The binder covered a mostly helical face of a DUF3775 domain-containing protein from Nostoc, along with the adjoining loops. This surface mixed acidic and basic side chains with patches of hydrophobic ones.

Target sequence: MDYVQLIEPIIEFLIERQTSNTPINTLSEYINNLSSGETVEAIALMVLGRGDSGRQPSDFLELVKEAQGVERHYLVEKSLLAKYLRSGLEKLNLH

Starting antibody Fv: VH: EVQLQESGAELMKPGASVKISCKATGYSSDGGRTEWIKQRPGHSLEWIGEIDPNDGEAYYNEKVKGKVTFTADASSNTAYMQLSSLTSEDSAVYYCAREEFTGLYWGQGTTLTVSS VL: DIELTQSPATLSVTPGDSVSLSCRASQSVDKVLHWYQQKSHESPRLLIKYGDIRESGIPSRFSGSGSGTDFTLSINSVETEDFGVYFCQQRGEFPDTFGGGTKLDIK

This is the structural model for those sequences.
């Protein structure tokens, strides 16, 4: 999966939200239309970028496994989602 | 499993400052994001803010700006909250919490009493 | 800030009764609304996340419903261990906010 292509639409949506006061339910509708694979990998990237329990880039495949079945609205409640997604891409050396 | 241990109860005078700690154990000692929550007796919970130990950035509820300062020591996996210019309104239980992918973990709470 | 209004403030019941607790948000929080139980001198315990998802280990007599602005926590056949205070929390809009709580008392 091309993680830059996965994350770029989410980041663009978050930027648009900040500039247009887009309601939270609109972001949730976007997140709900992601595939399960896209959701799982977005969550894993966010957690890697956030640095939970000192997670390292070598942990990424394990994070993807752990993200299976996690409620997709987990992404919506993260006010710093764009920051963490960008940090996750950077940690995987993807720009 | 992460365990959060907060510093012990504090009895303080008005105008003083206090620093409450929150140490995480049970996982890698690498830092995780710490949130702080206030609960006055008979009142609801109030989110104070959070600190990201990876870059040292702190995010505060606007209602507590100027009252509260967060710091973190990633090497000891400990977060700190300092309250300044204490008043009786600061008397409360203060919880730290850490949201990990595996769950939400809470400290036991630190009771702060500001005696006028 | 998003204001969460919980009702009723106090609910007195006999074990075995079924109850519903209300949480209303001042603007939509979509499904990013969580329910906590707090017993005296304890940290809050997460019961329901995202409006309707039971946290692991929470008894099935607890259920949640709602989206947007109107949320309900239901307890079917209240047990003596269920008495305490229940809080709703939204995390959809910065800053996080909590409701005023509903105290569930034994009648």
């Amino acid at each position: 999966m091309d993680y830059v292509q996965l994350i770029e639409p989410i980041i663009e949506f978050l930027i648009e939200r900040q500039t247009s006061n887009t309601p939270i339910n609109t972001l949730s509708e976007y997140i709900n239309n992601l595939s399960s694979g896209e959701t799982v990998e977005a969550i894993a990237l966010m957690v890697l970028g956030r640095g939970d329990s000192g997670r390292q880039p070598s942990d990424f495949l394990e994070l993807v496994k752990e993200a299976q079945g996690v409620e997709r609205h987990y992404l919506v409640e993260k006010s710093l989602l764009a920051k963490y997604l960008r940090s996750g891409l950077e940690k995987l050396n993807l720009h | 499993e992460v365990q959060l241990q907060e510093s012990g109860a504090e009895l303080m005078k008005p105008g003083a400052s206090v620093k409450i700690s929150c140490k995480a154990t049970g996982y890698s000692s690498d830092g995780g994001r710490t949130e702080w929550i206030k609960q006055r007796p008979g009142h609801s919970l109030e989110w104070i803010g959070e600190i990201d130990p990876n870059d040292g950035e702190a995010y505060y509820n606007e209602k507590v700006k100027g009252k509260v300062t967060f710091t973190a020591d990633a090497s000891s996996n400990t977060a700190y909250m300092q309250l300044s210019s204490l008043t009786s309104e600061d008397s409360a239980v203060y919880y730290c919490a850490r949201e990990e992918f595996t769950g939400l973990y809470w400290g036991q709470g630190t009771t702060l009493t500001v005696s006028s | 800030d998003i204001e969460l209004t919980q009702s009723p403030a106090t609910l007195s019941v006999t074990p075995g009764d079924s109850v519903s607790l209300s949480c209303r948000a001042s603007q939509s929080v979509d499904k990013v609304l969580h329910w906590y139980q707090q017993k005296s001198h304890e940290s809050p315990r997460l019961l329901i996340k995202y409006g309707d998802i039971r946290e692991s280990g929470i008894p099935s007599r607890f259920s949640g419903s709602g989206s947007g602005t109107d949320f309900t926590l239901s307890i079917n056949s209240v047990e003596t261990e269920d008495f305490g205070v229940y809080f709703c929390q939204q995390r959809g809009e910065f800053p996080d906010t909590f409701g005023g709580g509903t105290k569930l008392d034994i009648k």

All structures and binding outcomes here came from computation, and none was measured. Binder residues are marked HC (heavy chain) or LC (light chain), while unmarked residues are the target's. Numbering runs sequentially along each chain. Each mutant was built on, and compared with, the best design so far, called the baseline.

## Mutant 1: HC G32A, HC Y59R, LC S28N

HC Tyr59 lay against Leu80 and hydrogen-bonded to Lys83. HC Gly32 had no steady contact, and LC Ser28 grazed Ile24 and Asn25.

Following these mutations, the complex was predicted to be about equally stable, so the baseline stayed. HC Arg59 kept the Leu80 contact but lost the hydrogen bond, HC Ala32 met Asp52, and LC Asn28 brushed Thr26. Small gains and losses may have cancelled.

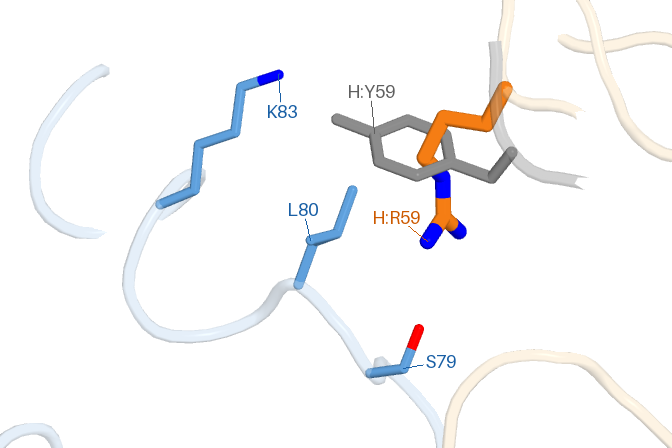
HC Y59R beside target Ser79, Leu80 and Lys83, with the old side chain gray, the new one orange and target residues blue. Only one of the repeated predictions is pictured each time, with dashes for its possible hydrogen bonds; the description keeps to bonds found in a majority of the models.

## Mutant 2: HC Y59F, LC Y50E

HC Y59F removed the hydroxyl from the tyrosine that contacted Leu80 and Lys83. LC Tyr50 rested on Glu71, His73, Tyr74 and Glu77, hydrogen-bonding to the last.

The pair greatly weakened predicted binding, and no reliable pose emerged. Since mutant 1 had tolerated losing the Lys83 hydrogen bond, the likelier cause was LC Glu50, which swapped a broad ring for a negative charge between target glutamates.

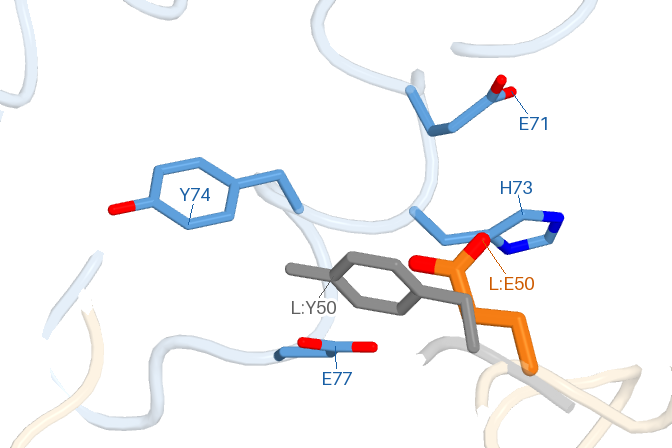
LC Y50E with target Glu71, His73, Tyr74 and Glu77.

## Mutant 3: HC D52W, HC D55Y, LC K31Q

HC Asp52 and HC Asp55 lightly touched Arg50 and Lys83, respectively, while LC Lys31 leaned on His73.

Per the model, these mutations impaired recognition of the target. The binder's placement became uncertain. Bulky aromatics may have suited this basic patch less well than small acids did.

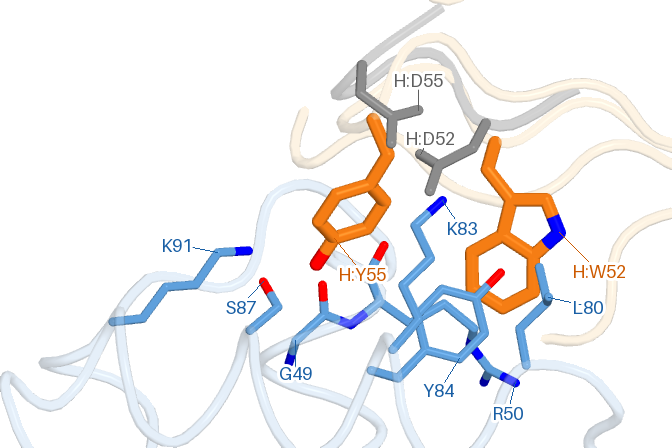
HC D52W and HC D55Y, overlaid on the baseline pose near target Arg50, Leu80, Lys83 and Tyr84.

## Mutant 4: HC F101Y, LC R91Y

HC Phe101 sat in a largely hydrophobic pocket formed by Ile43, Val47, Glu66, Ala67, Val70 and Tyr74. LC Arg91 formed a salt bridge with Glu77, though it was also near the like-charged Lys78.

As a result of these substitutions, computed affinity decreased, with no trustworthy pose to inspect. Burying a hydroxyl and losing the salt bridge were both plausible costs.

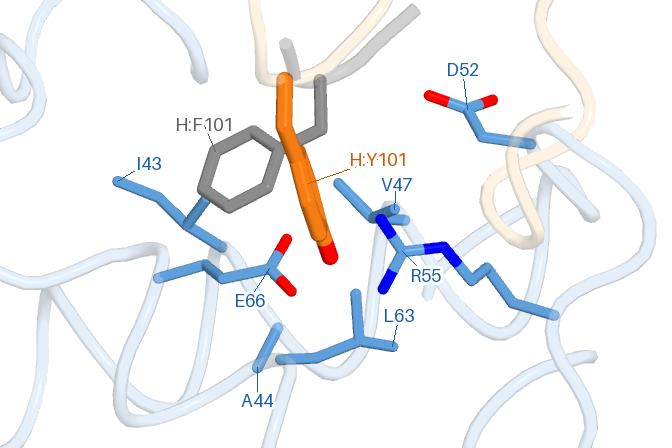
HC F101Y, overlaid on the baseline pose among target Ile43, Val47, Leu63 and Glu66.

## Mutant 5: HC E99G, LC S28V, LC I53K, LC E93L

HC Glu99 lay on Tyr74 and paired with Lys78, close to the acidic Glu77. LC Ser28 skimmed Ile24 and Asn25, LC Ile53 touched Glu71, and LC Glu93 paired with Arg17.

The modelled complex was less stable after these mutations, and its geometry was unresolved. Removing the acids that paired with Lys78 and Arg17 may have contributed, as may glycine's flexibility in CDR-H3.

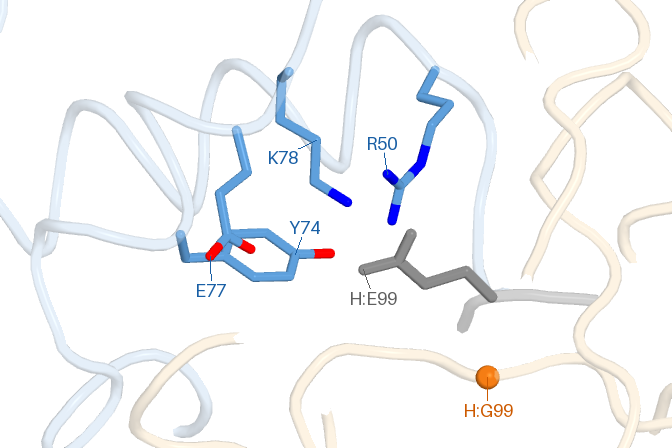
HC E99G with target Arg50, Tyr74, Glu77 and Lys78.

## Mutant 6: HC N54K, LC G92F

Both original residues made only glancing contact, HC Asn54 with Arg50 and Gly51, and LC Gly92 with Ile24.

Together the mutations strengthened predicted binding, and this mutant became the baseline. HC Lys54 formed a salt bridge with Asp52 and lay along Gly51 and the like-charged Arg50, while LC Phe92 covered Val76. Elsewhere, HC Glu99 gained Arg50 as a partner and HC Asp52 hydrogen-bonded to Tyr84, though the HC Tyr59 bond to Lys83 and the LC Glu93 bridge to Arg17 disappeared. Added hydrophobic burial and charge pairing could each have helped.

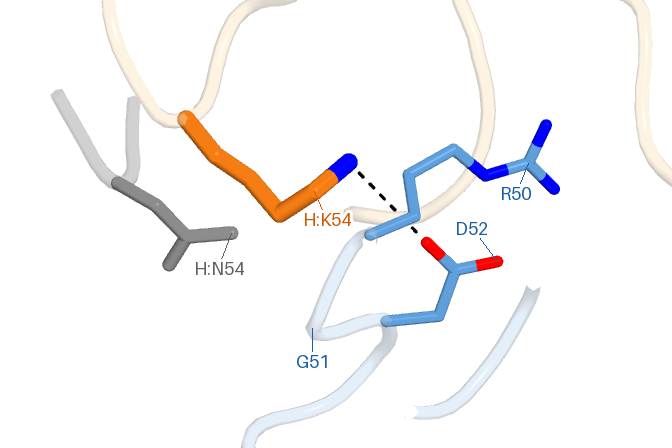
HC N54K with target Arg50, Gly51 and Asp52.

## Mutant 7: HC D55W, LC V32F

HC Asp55 now had a salt bridge to Lys83, and LC Val32 fitted against Val76 and Glu77.

In the model, recognition was severely impaired, and the binder found no convincing position. Tryptophan could not keep the charge pair, and phenylalanine may have crowded a space sized for valine.

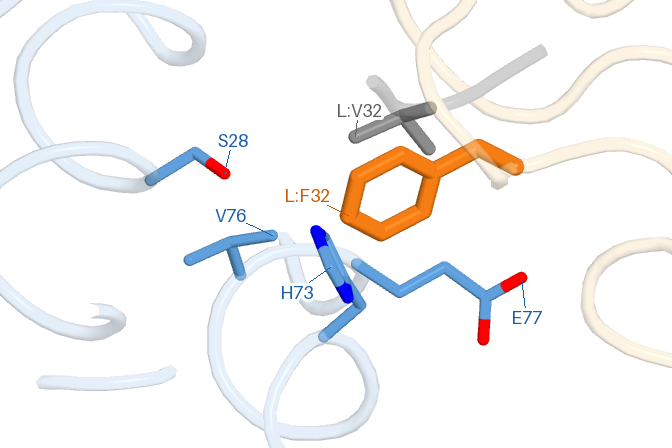
LC V32F with target Ser28, His73, Val76 and Glu77.

## Mutant 8: HC S28G, HC R33P, HC T102K

HC Ser28 brushed Ser53, HC Arg33 hydrogen-bonded to Tyr84, and HC Thr102 had no lasting contact.

Predicted affinity increased, and all three mutations were carried forward. HC Pro33 rested on Tyr84, HC Lys102 just reached Glu66, and HC Gly28 made no steady contact. HC Asp52 gained a salt bridge to Lys83, and HC Phe101 added packing on Leu63 and a backbone hydrogen bond to Asp52, although HC Glu99 lost Arg50. Removing a positive charge near Arg50 or stiffening CDR-H1 may have let the loops settle better.

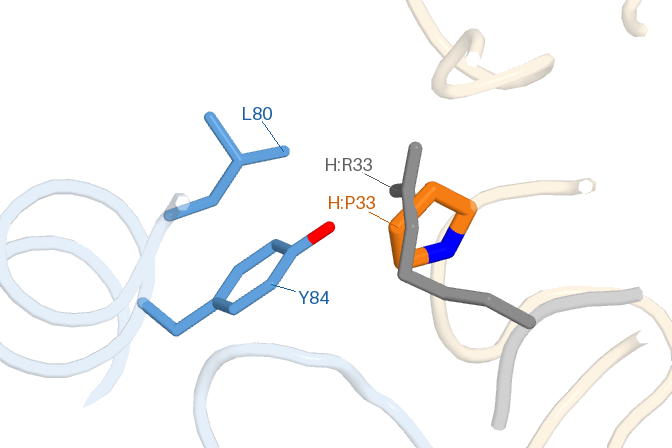
HC R33P with target Leu80 and Tyr84.

## Mutant 9: HC G28L, HC G31T, HC G32L, LC F94L

HC Gly28 had no steady partner. HC Gly31 and HC Gly32 both skimmed Arg50 and Asp52, the former also grazing Gly51 and the latter Tyr84. LC Phe94 lay on Ser79.

Following these mutations, the complex was computed to be more stable, giving a new baseline. HC Thr31 hydrogen-bonded to the Arg50 backbone, and HC Leu32 packed against that residue. HC Leu28 stayed clear of the target, and LC Leu94 only grazed Ser79. HC Glu99 regained its Arg50 bridge, while HC Pro33 and HC Asp52 let go of Tyr84. Replacing glycines plausibly filled space and restrained the loop.

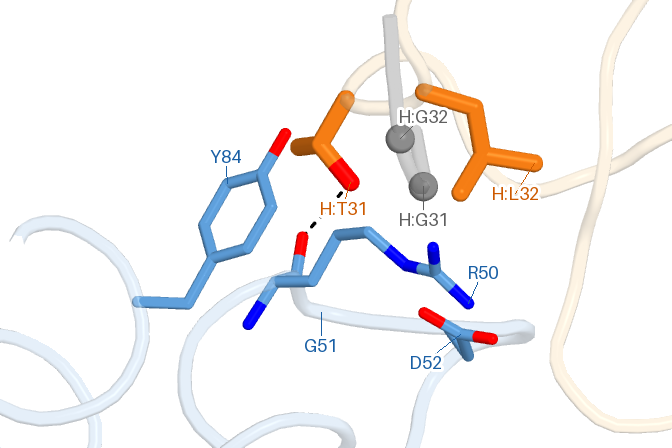
HC G31T and HC G32L with target Arg50, Gly51, Asp52 and Tyr84.

## Mutant 10: HC D52I, HC E99M, LC K31S, LC R91N

HC Asp52 touched Leu80 and paired with Lys83. HC Glu99 bridged Arg50 and Lys78 and hydrogen-bonded to Tyr74. LC Lys31 lay on His73, and LC Arg91 paired with Glu77.

This set sharply weakened modelled binding and left no dependable pose. Every replacement was neutral, so the likely problem was the loss of salt bridges on both chains at once.

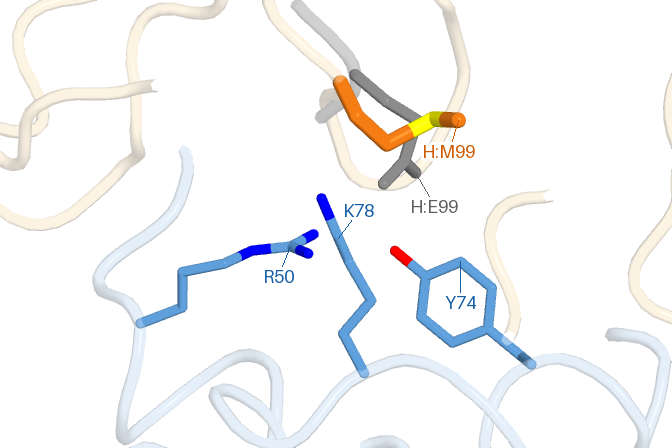
HC E99M with target Arg50, Tyr74 and Lys78.

## Mutant 11: HC D30N, LC D96R

Neither HC Asp30 nor LC Asp96 had a steady contact with the target.

Per the model, the pair enhanced recognition, and it joined the baseline. LC Arg96 hydrogen-bonded to the Glu77 backbone, and HC Tyr27 came to rest on Ser53, while HC Asn30 made no steady contact. Arginine's reach and its positive charge near Glu77 offered a likely explanation, though an indirect effect of HC D30N remained possible.

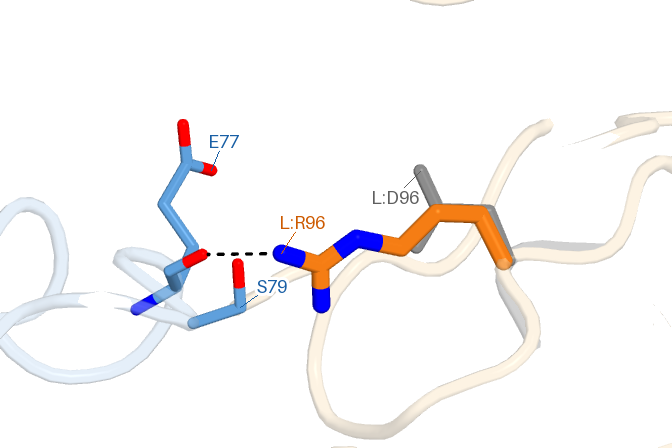
LC D96R with target Glu77 and Ser79.

## Mutant 12: HC D52E, HC E57R, LC K31S

HC Asp52 and HC Glu57 both paired with Lys83, with HC Asp52 also touching Leu80. LC Lys31 still lay on His73.

As a result of these mutations, expected affinity decreased. HC Glu52 preserved the old contacts, but HC Arg57 lost the salt bridge and merely brushed Leu80, and LC Ser31 hardly reached His73. The charge reversal near Lys83 and the shortened LC side chain were the likelier causes.

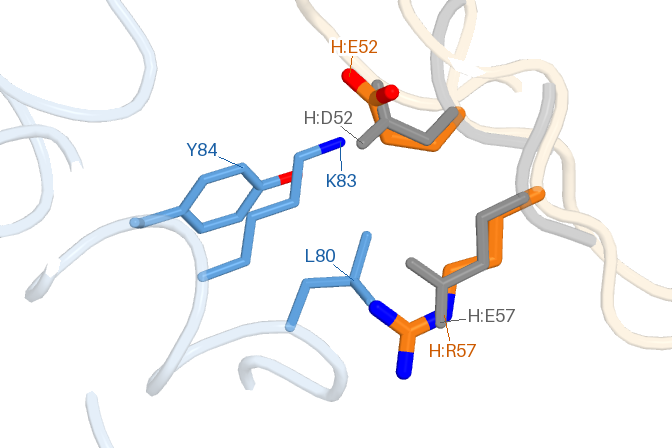
HC D52E and HC E57R with target Leu80, Lys83 and Tyr84.

## Mutant 13: HC Y27I, LC H34F, LC R91D, LC F92Y

HC Tyr27 lay on Ser53 and hydrogen-bonded to the Gly54 backbone. LC His34 and LC Arg91 held Glu77 through a hydrogen bond and a salt bridge, respectively. LC Phe92 by now covered Ile24, Asn25, Ser28 and Val76.

The predicted complex was much less stable with these mutations. LC Tyr92 kept the same packing, but HC Ile27 lost contact, LC Phe34 scarcely met Glu77, and LC Asp91 put a negative charge against it. Turning attraction to Glu77 into repulsion probably accounted for much of the drop.

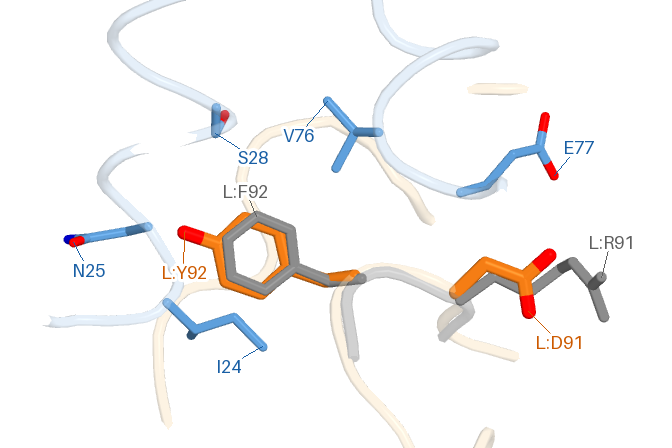
LC F92Y and LC R91D with target Ile24, Asn25, Ser28, Val76 and Glu77.

## Mutant 14: LC Y50K, LC R96K

LC Tyr50 spanned Glu71, His73, Tyr74 and Glu77, and LC Arg96 hydrogen-bonded to the Glu77 backbone.

The two lysines greatly weakened predicted binding. LC Lys50 only grazed Glu71, LC Lys96 only grazed Glu77, and HC Glu99 lost its Arg50 bridge and Tyr74 hydrogen bond. Positive charge apparently could not substitute for tyrosine's flat ring or arginine's longer reach.

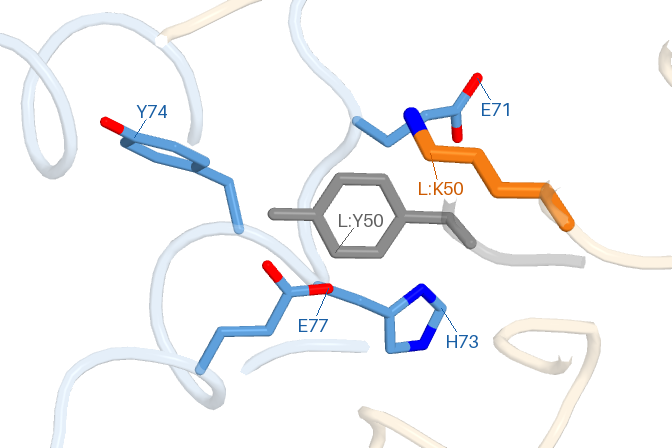
LC Y50K with target Glu71, His73, Tyr74 and Glu77.

## Mutant 15: HC K54Y, LC Y50I

HC Lys54 by this stage only brushed Ser87, while LC Tyr50 still covered Glu71, His73, Tyr74 and Glu77.

According to the model, recognition was badly impaired. LC Ile50 kept its other partners but missed Glu77, and HC Tyr54 grazed Lys83. HC Glu57 lost its bridge to Lys83, and new CDR-H3 contacts with Asp52 and Ser53 evidently did not compensate. With acidic, basic and aliphatic replacements all faring poorly, the ring of LC Tyr50 seemed important, although it was never mutated alone.

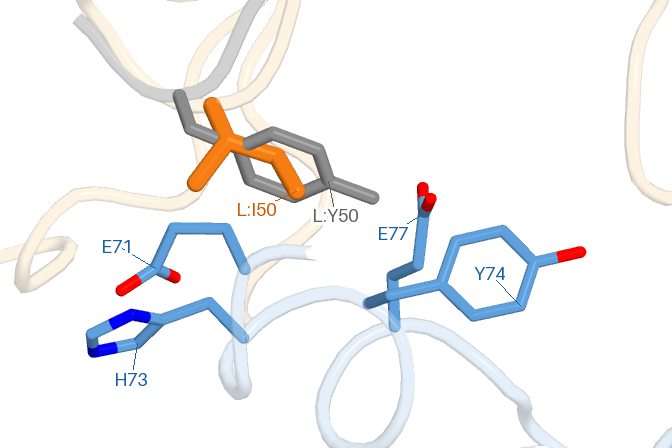
LC Y50I with target Glu71, His73, Tyr74 and Glu77.

## What the predictions favored

The best design overall was mutant 11, which accumulated the mutations of mutants 6, 8, 9 and 11 and was predicted to bind far better than the start.

Final sequence: VH: EVQLQESGAELMKPGASVKISCKATGYLSNTLPTEWIKQRPGHSLEWIGEIDPKDGEAYYNEKVKGKVTFTADASSNTAYMQLSSLTSEDSAVYYCAREEFKGLYWGQGTTLTVSS VL: DIELTQSPATLSVTPGDSVSLSCRASQSVDKVLHWYQQKSHESPRLLIKYGDIRESGIPSRFSGSGSGTDFTLSINSVETEDFGVYFCQQRFELPRTFGGGTKLDIK

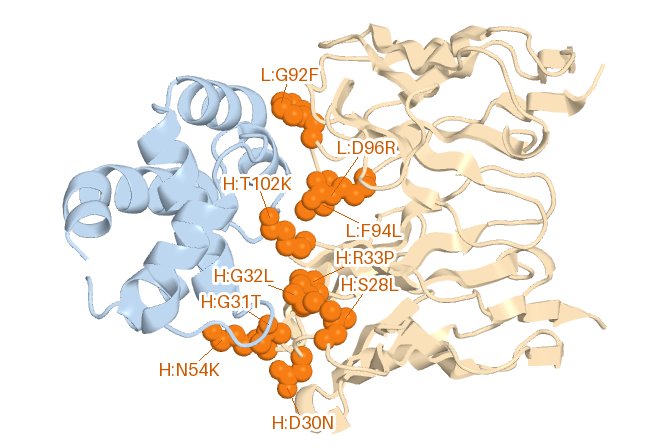
The whole final complex, with the target pale blue, the binder pale orange and side chains that differ from the start as orange spheres.

Because mutations always came in groups, these position-level preferences were inferences. On the hydrophobic side, the predictions favored HC Phe101 in the Ile43, Val47 and Val70 pocket, LC Tyr50 across His73 and Tyr74, and a compact LC Val32 with an aromatic at LC 92 around Val76. In CDR-H1, they favored HC Thr31 and HC Leu32 over glycines against Arg50.

They also favored matched charges. Glu77 was best met by LC Arg91, LC His34 and LC Arg96, Arg50 and Lys78 by HC Glu99, and Lys83 by acids at HC 52, 55 and 57. The predictions argued against acids facing Glu77, neutralizing or reversing established salt bridges, bulky aromatics in place of the CDR-H2 aspartates, and giving up the ring at LC 50.